The binder covers a surface where helices meet a strand and its adjoining loop on the target, a YolD-like family protein from Paenibacillus. It is a nanobody, and all three of its binding loops, CDR1 to CDR3, reach this patch. Every structure and binding effect described here is computed; nothing has been measured.

The target sequence: MFNRTCEPSAMINSTMNEAAWTQTSHVLEESLRRHLKVTLHLAGAEPEQEIRGFVTVINTYLEEIKFRAEDEWLWIKFSSIASAHT

The starting nanobody: QWQLVESGGGLVQAGGSLRLSCTASGFTVRKVLMGWYRQTAGNEREWVAAIFLSGRTEYADSVKGRFTISRDNAKNTVYLQMNSLKPEDTAVYYCAATLSYDYGGGDPEHYWGQGTPVTVSS

Backbone model:
């Protein structure tokens, strides 16, 4: 087993509270489980960005998702997601 | 480094109850897909229950209605409450943390605890 850097996961409450994480993680997991297209609001970009697509991998070790947008694949850190909805 | 420590196993009469605990260190259980598995001698580990990042739970058909998985984020601990125990529930129970998972669900990689034995006598 190798060392992991978990600072982004330890910082979830600095950008997203417990209820928001519960809602966001629910949407990500439903996208993965049910093949549902979802909208992500990305934090830290100006103007703020929305992207739509499908979650194809959740990697809890790296705290990121693999996301299939219209014609590209993206790796998105948990900390970059401000919110998510269907 | 990640560690998972199970406790709470033992000998119980059929119809009885037992609560297993799994305390994690090195990571936060609310950010990880946590589960319980069990294994009898000569067999592969059998999935029992899971609690997802959102708190949603799933159970194997053989335990549904009798077992409850739960999570205490403040104690960084996952529980398996086992009620109405049957002799066929006898096994070593393992706590597991799933590292990564995808659609189509190949065999995801897990980090395992050392296991806690449960014996249900008739």
């Amino acid at each position: 087993m190798f060392n992991r850097t978990c600072e982004p996961s330890a910082m979830i409450n600095s950008t997203m509270n417990e209820a928001a994480w519960t809602q966001t993680s629910h949407v990500l997991e439903e996208s993965l489980r049910r093949h549902l297209k979802v909208t992500l609001h990305l934090a830290g970009a100006e103007p703020e960005q929305e992207i739509r697509g499908f979650v194809t991998v959740i990697n809890t070790y790296l705290e990121e998702i693999k996301f299939r947008a219209e014609d590209e694949w993206l790796w998105i850190k948990f900390s970059s997601i401000a919110s998510a909805h269907t | 480094q990640w560690q998972l420590v199970e406790s709470g196993g033992g000998l119980v009469q059929a119809g009885g109850s037992l609560r297993l605990s799994c305390t994690a260190s090195g990571f936060t259980v609310r950010k990880v897909l946590m589960g319980w598995y069990r294994q009898t001698a000569g067999n592969e580990r059998e999935w029992v229950a899971a609690i997802f990042l959102s708190g949603r739970t799933e159970y194997a058909d053989s335990v549904k209605g009798r077992f409850t998985i739960s999570r205490d984020n403040a104690k960084n601990t996952v529980y398996l409450q086992m009620n109405s125990l049957k002799p066929e529930d006898t096994a070593v129970y393992y706590c597991a943390a799933t590292l990564s998972y995808d659609y189509g669900g190949g065999d995801p990689e897990h980090y395992w605890g050392q296991g806690t034995p449960v014996t249900v006598s008739s």

Numbering runs sequentially along each chain, not by an antibody scheme, and residues are the binder's unless assigned to the target. Each mutant is built on and compared with the reference, the best design so far.

K31 in CDR1 rests against target I12. Is K31->F a gain or a loss for binding, in your view?

Result: Seemingly neither; the prediction is a wash, and K31 stays. The phenylalanine meets target W21 and F78, while L53 loses touch with target T60, so one contact may offset another.

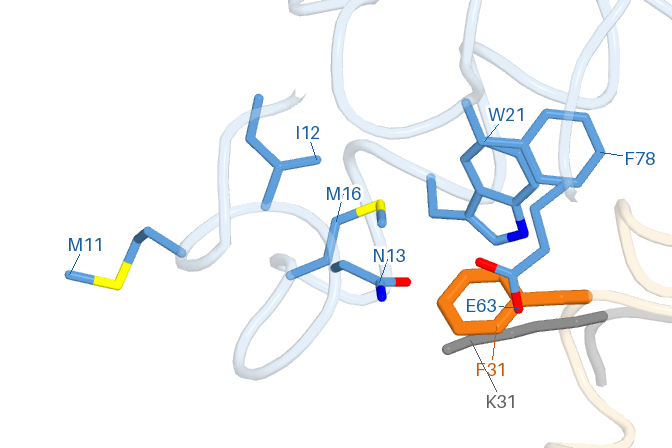
K31->F near target I12, W21 and F78, with the old side chain gray, the new one orange and target residues blue. Each close-up shows one of several predicted models, with close polar atoms joined by dashes; a bond that most other predictions lack is treated as absent in the text.

What is your best estimate for K31->S, which shortens that same side chain beside target I12: does it strengthen, weaken or preserve binding?

Result: Preserves it, by this prediction. Serine only grazes target W21, T60 and F78, and L53 again leaves target T60. A long side chain appears dispensable here.

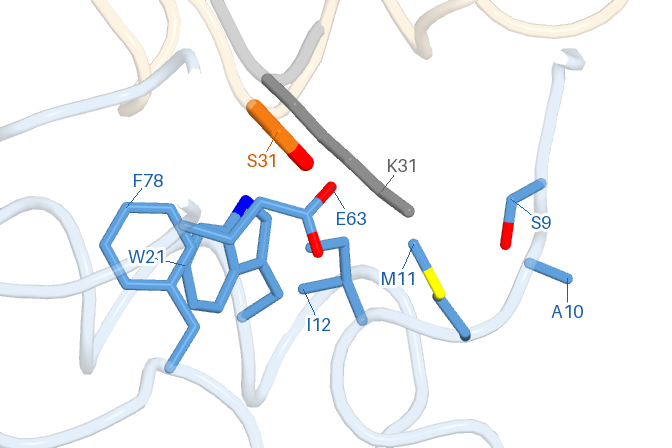
K31->S with target I12, W21 and F78.

A quick check on K31->P, with proline replacing the lysine against target I12: gain, loss or wash?

Result: A predicted loss, with no reliable placement on the target. Since both large and small residues are tolerated, proline probably interferes by constraining the loop's backbone.

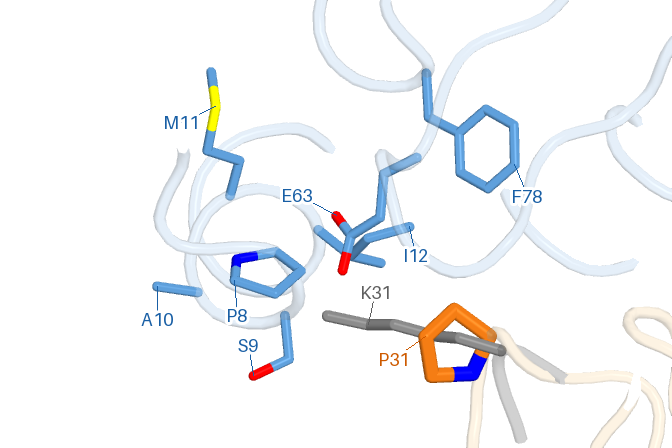
K31->P with target I12, E63 and F78.

S54 in CDR2 touches target H26 and hydrogen-bonds to target E29, while Y103 in CDR3 lies against target L32 and H35. Would S54->L + Y103->L bind any differently from the reference?

Result: Yes, more weakly, as modelled, and its position is uncertain. Leucine cannot replace serine's side-chain hydrogen bond, though either edit could be responsible.

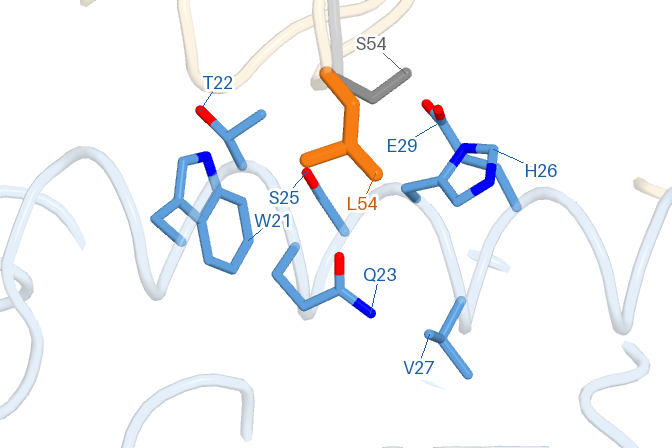
S54->L laid onto the earlier design's pose, near target S25, H26 and E29.

In CDR3, the backbone of L99 hydrogen-bonds to target T60 and Y61, and S100 touches target N59. Would you call L99->D + S100->F a gain or a loss?

Result: Seemingly a loss, with no convincing complex predicted. The added charge or the added bulk may disturb the close approach of the backbones.

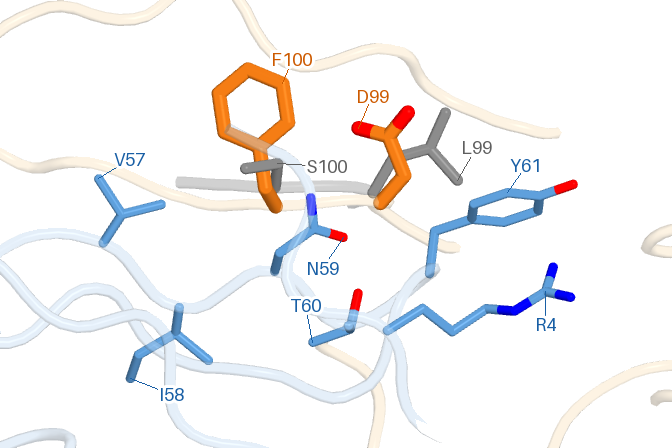
L99->D + S100->F beside target N59, T60 and Y61.

Do you expect L99->N alone, at that backbone link to target T60 and Y61, to strengthen, weaken or preserve binding?

Result: Weakens it, by this prediction, and the mutant cannot be placed with confidence. Asparagine offers the same backbone groups, which suggests that leucine's nonpolar side chain matters too.

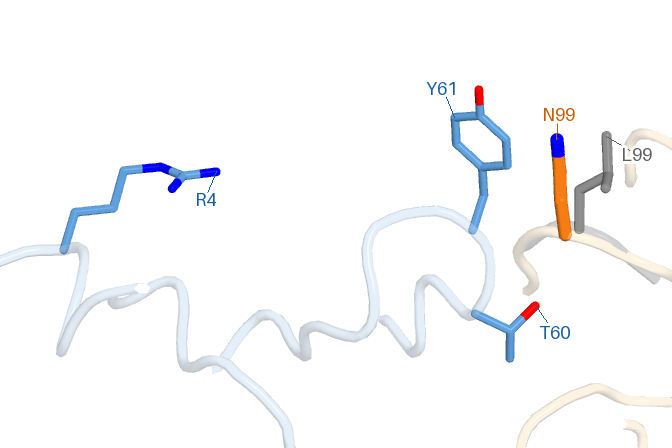
L99->N beside target T60 and Y61.

F52 in CDR2 lies against target E29. How about F52->I: gain, loss or wash?

Result: A computed loss, without a dependable bound arrangement. Isoleucine is also hydrophobic, but its branched shape may be a poor substitute for a flat ring.

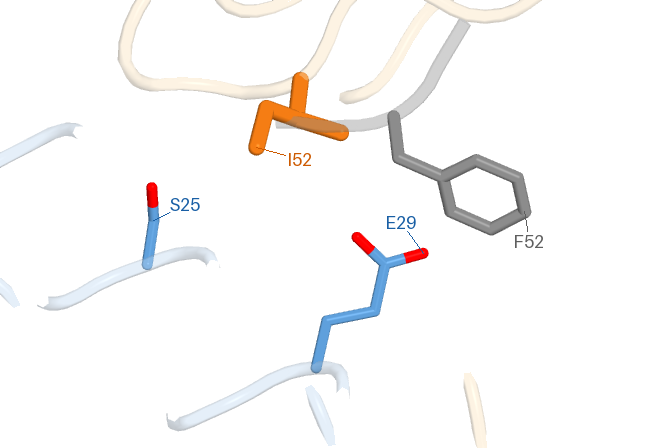
F52->I with target S25 and E29.

Would F52->Y, adding a hydroxyl to the ring against target E29, change binding at all?

Result: Yes, it is predicted to bind more strongly, and this mutant becomes the reference. Tyrosine still rests on target E29, while L53 loses its contact with target T60. The contacts do not explain the gain, though a more polar ring may suit a charged neighbor.

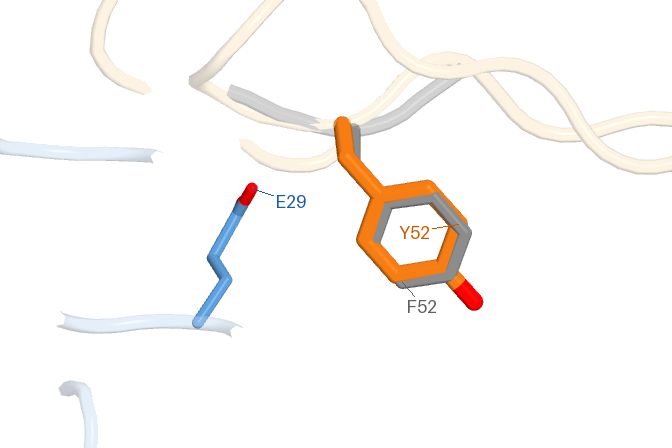
F52->Y beside target E29.

V32 in CDR1 touches target T60. Is V32->T a gain or a loss, would you say?

Result: A predicted gain, so T32 joins Y52 in the reference. Threonine keeps the same contact, with no new bond to account for the improvement. Its hydroxyl may fit polar surroundings better while preserving valine's shape.

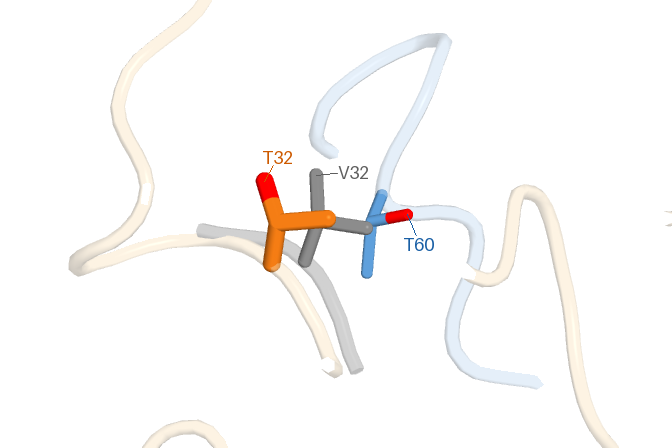
V32->T beside target T60.

Y52->W enlarges the ring lying on target E29. What is your estimate: stronger, weaker or unchanged?

Result: Weaker, by this calculation. Tryptophan reaches target R33 as well as E29, but Y101 loses its hydrogen bond to that glutamate. The larger ring may crowd the site.

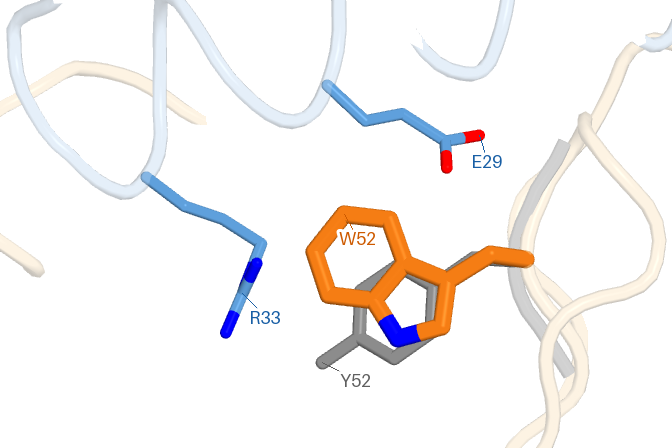
Y52->W with target E29 and R33.

S54 touches target H26 and hydrogen-bonds to target S25 and E29. Y101 in CDR3 also bonds to target E29, nestles against target L32 and I58, and pairs with the latter's backbone. Is S54->N + Y101->F a gain, loss or wash?

Result: A large predicted loss. N54 gains a hydrogen bond to target H26, and F101 keeps the packing and backbone pairing, but neither side chain bonds to target E29. Losing both partners may leave that charge poorly satisfied, although the edits cannot be judged separately.

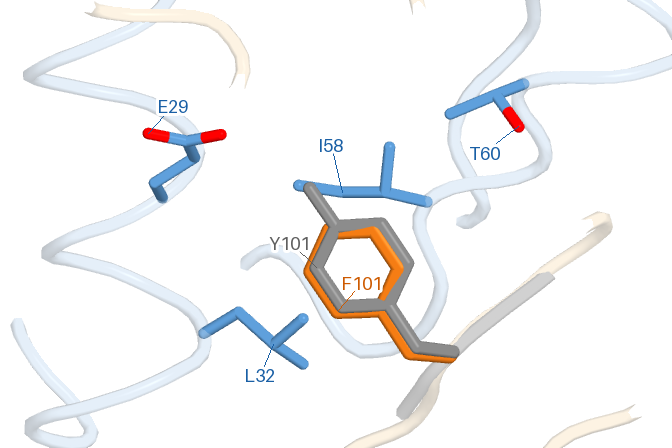
Y101->F with target E29, L32 and I58.

T98 in CDR3 has a backbone-mediated hydrogen bond with target T60. Would T98->H bind any differently from the reference?

Result: Yes, far more weakly, as predicted, and no trustworthy complex emerges. The bulkier histidine may distort the base of CDR3.

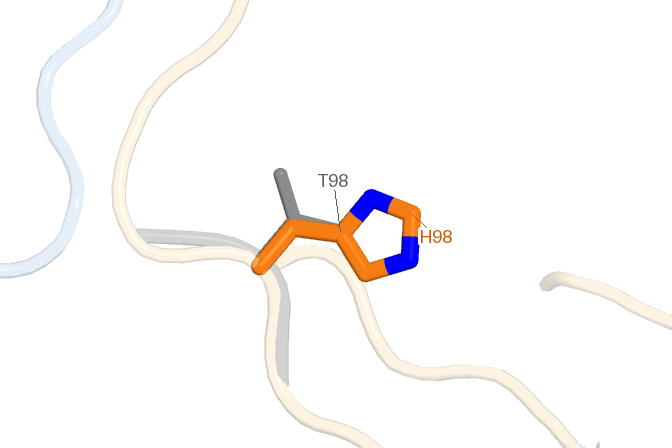
T98->H, with no target residue close enough to be drawn.

Y101 bonds to target E29 and lies against target L32 and I58. Do you see Y101->D as a gain or a loss?

Result: Seemingly a heavy loss, with the computed placement unresolved. Aspartate probably removes hydrophobic packing while bringing a negative charge near target E29.

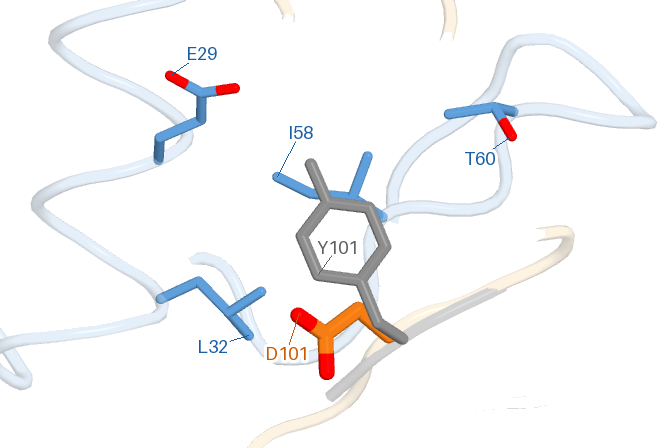
Y101->D with target E29, L32 and I58.

Y52->N + Y101->V replaces both tyrosines touching target E29, the second of which also covers target L32 and I58. Does binding strengthen, weaken or hold?

Result: It weakens greatly, by this prediction. N52 hydrogen-bonds to target E29, and V101 keeps the backbone pairing and its contact with target L32. However, V101 does not pack against target I58, and D102 leaves target V57. Reduced packing from either edit may outweigh the new bond.

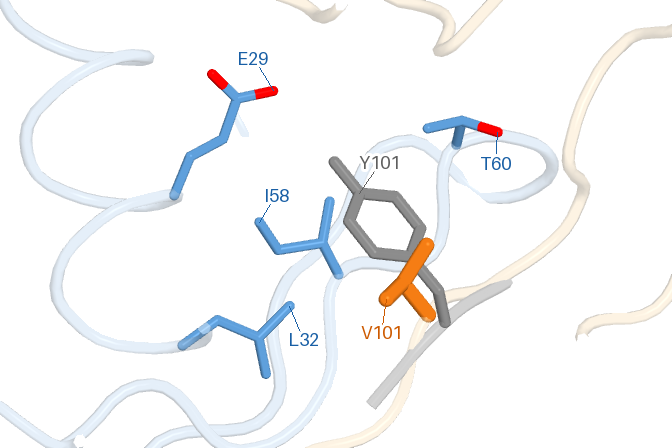
Y101->V with target E29, L32 and I58.

In the current reference, Y103 lies against target L32 and T56. A quick call on Y103->V: gain, loss or wash?

Result: A predicted wash, so Y103 stays. Valine keeps both contacts and adds a backbone hydrogen bond with target T56, suggesting that the ring is not essential.

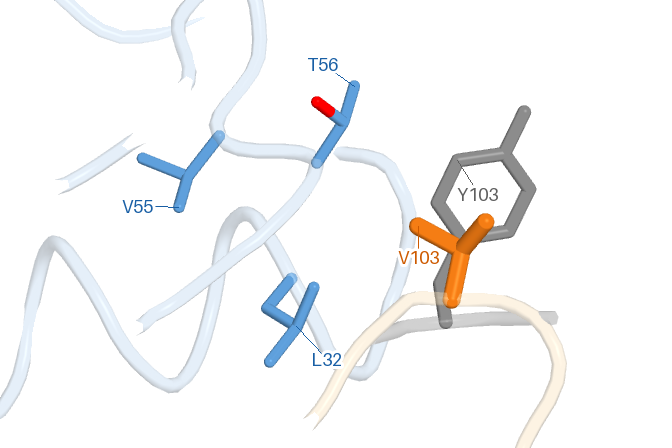
Y103->V with target L32, V55 and T56.

R30 in CDR1 now forms a salt bridge with target E18 and meets target W21 through packing and a backbone hydrogen bond. Y101 still engages target E29, L32 and I58. Would R30->S + Y101->I bind any differently?

Result: Yes, more strongly, as modelled, and both edits enter the reference. S30 keeps only the backbone bond, while framework residue N73 settles against target E18. I101 gives up the bond to target E29 but retains the packing and backbone pairing, and S100 leaves target N59. Isoleucine may fit this hydrophobic patch better, but the credit belongs to the pair.

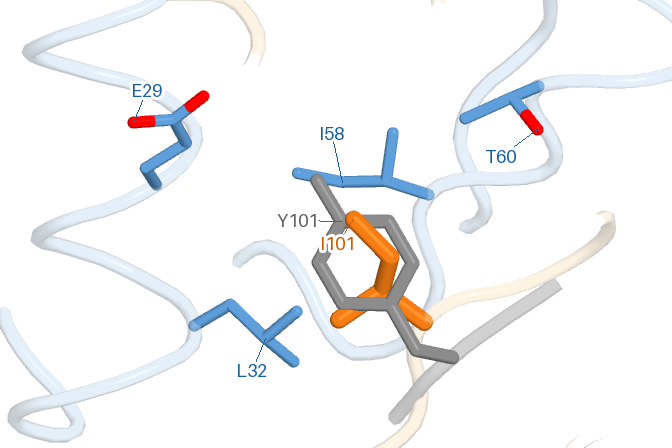
Y101->I with target E29, L32 and I58.

K31 now lies against target W21 and F78 and forms a salt bridge with target E63, while I101 sits on target L32 and I58. Is K31->F + I101->Y a gain or a loss, in your view?

Result: A predicted loss. F31 keeps the aromatic contacts but lacks the salt bridge. Y101 regains its bond to target E29, while S54 loses its backbone bond there. The earlier tolerance of F31 points toward the tyrosine, but K31 has different partners now, so either edit may contribute.

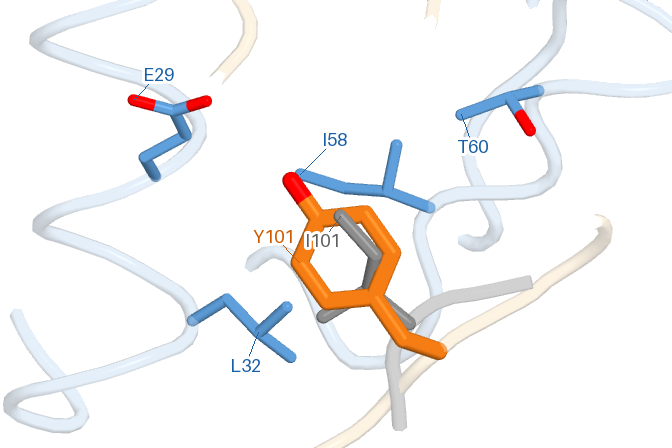
I101->Y with target E29, L32 and I58.

L99 now leans on target Y61, besides making backbone bonds with target T60 and Y61. What do you estimate for L99->S: stronger, weaker or the same?

Result: Weaker, by this calculation. The backbone bonds survive and framework residue W2 gains contact with target T60, but serine does not pack against target Y61. As with the other polar replacements, lost hydrophobic surface is a likely cause.

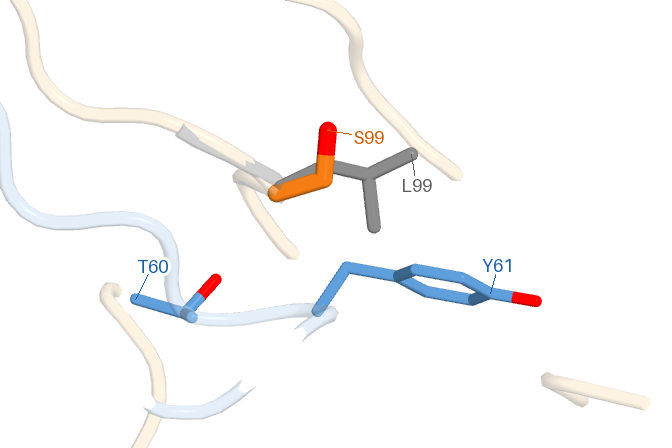
L99->S beside target T60 and Y61.

I101->V trims one carbon from the side chain against target L32 and I58. Gain, loss or wash?

Result: A computed loss. Valine keeps the backbone pairing and touches target L32, and S100 returns to target N59, but the packing against target I58 disappears again. Valine is probably too short to span the patch.

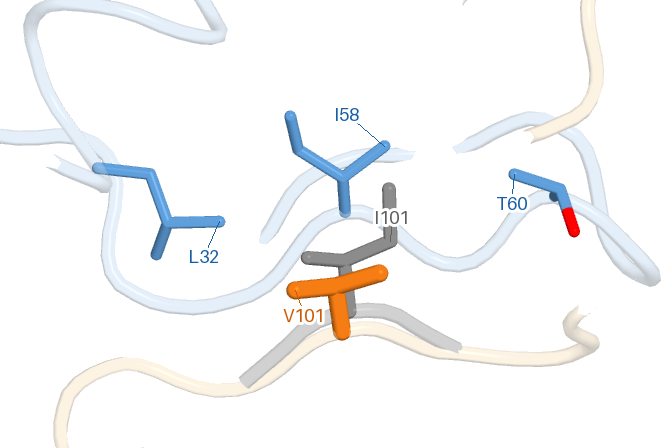
I101->V with target L32, I58 and T60.

The best design overall carries R30->S + V32->T + F52->Y + Y101->I. It is predicted to bind far better than the starting nanobody, with moderate confidence in the modelled interface.

Its sequence: QWQLVESGGGLVQAGGSLRLSCTASGFTVSKTLMGWYRQTAGNEREWVAAIYLSGRTEYADSVKGRFTISRDNAKNTVYLQMNSLKPEDTAVYYCAATLSIDYGGGDPEHYWGQGTPVTVSS

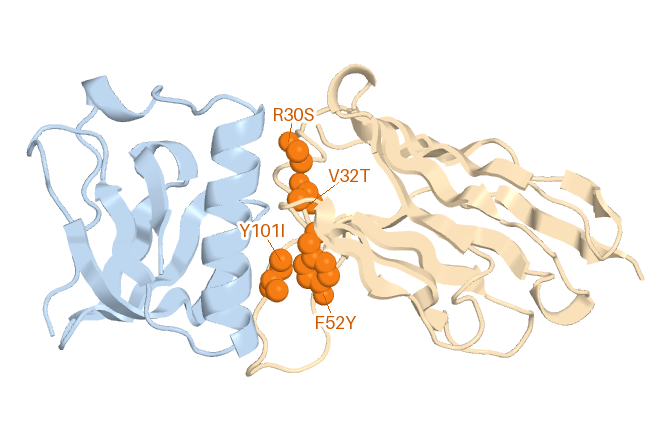
The whole final complex, with the target pale blue, the binder pale orange and the side chains that differ from the start as orange spheres.

So what does this target want from a binder? Along its strand and loop, the predictions favor a CDR3 whose backbone pairs with target I58, T60 and Y61, supported by hydrophobic side chains. That means leucine at 99 against target Y61, and enough reach at 101 to cover target L32 and I58. Isoleucine serves best there, in a design that also has serine at 30.

Around target E29 on the helix, they favor tyrosine at 52, with hydrogen bonds from the backbone of L53 and from a small, polar S54. In CDR1, they favor threonine at 32 beside target T60. Positions 31 and 103 look more forgiving, although K31 ends up with a salt bridge to target E63 that may be worth keeping.

The predictions argue against proline at 31, isoleucine or tryptophan at 52, histidine at 98, polar residues at 99, and aspartate or valine at 101.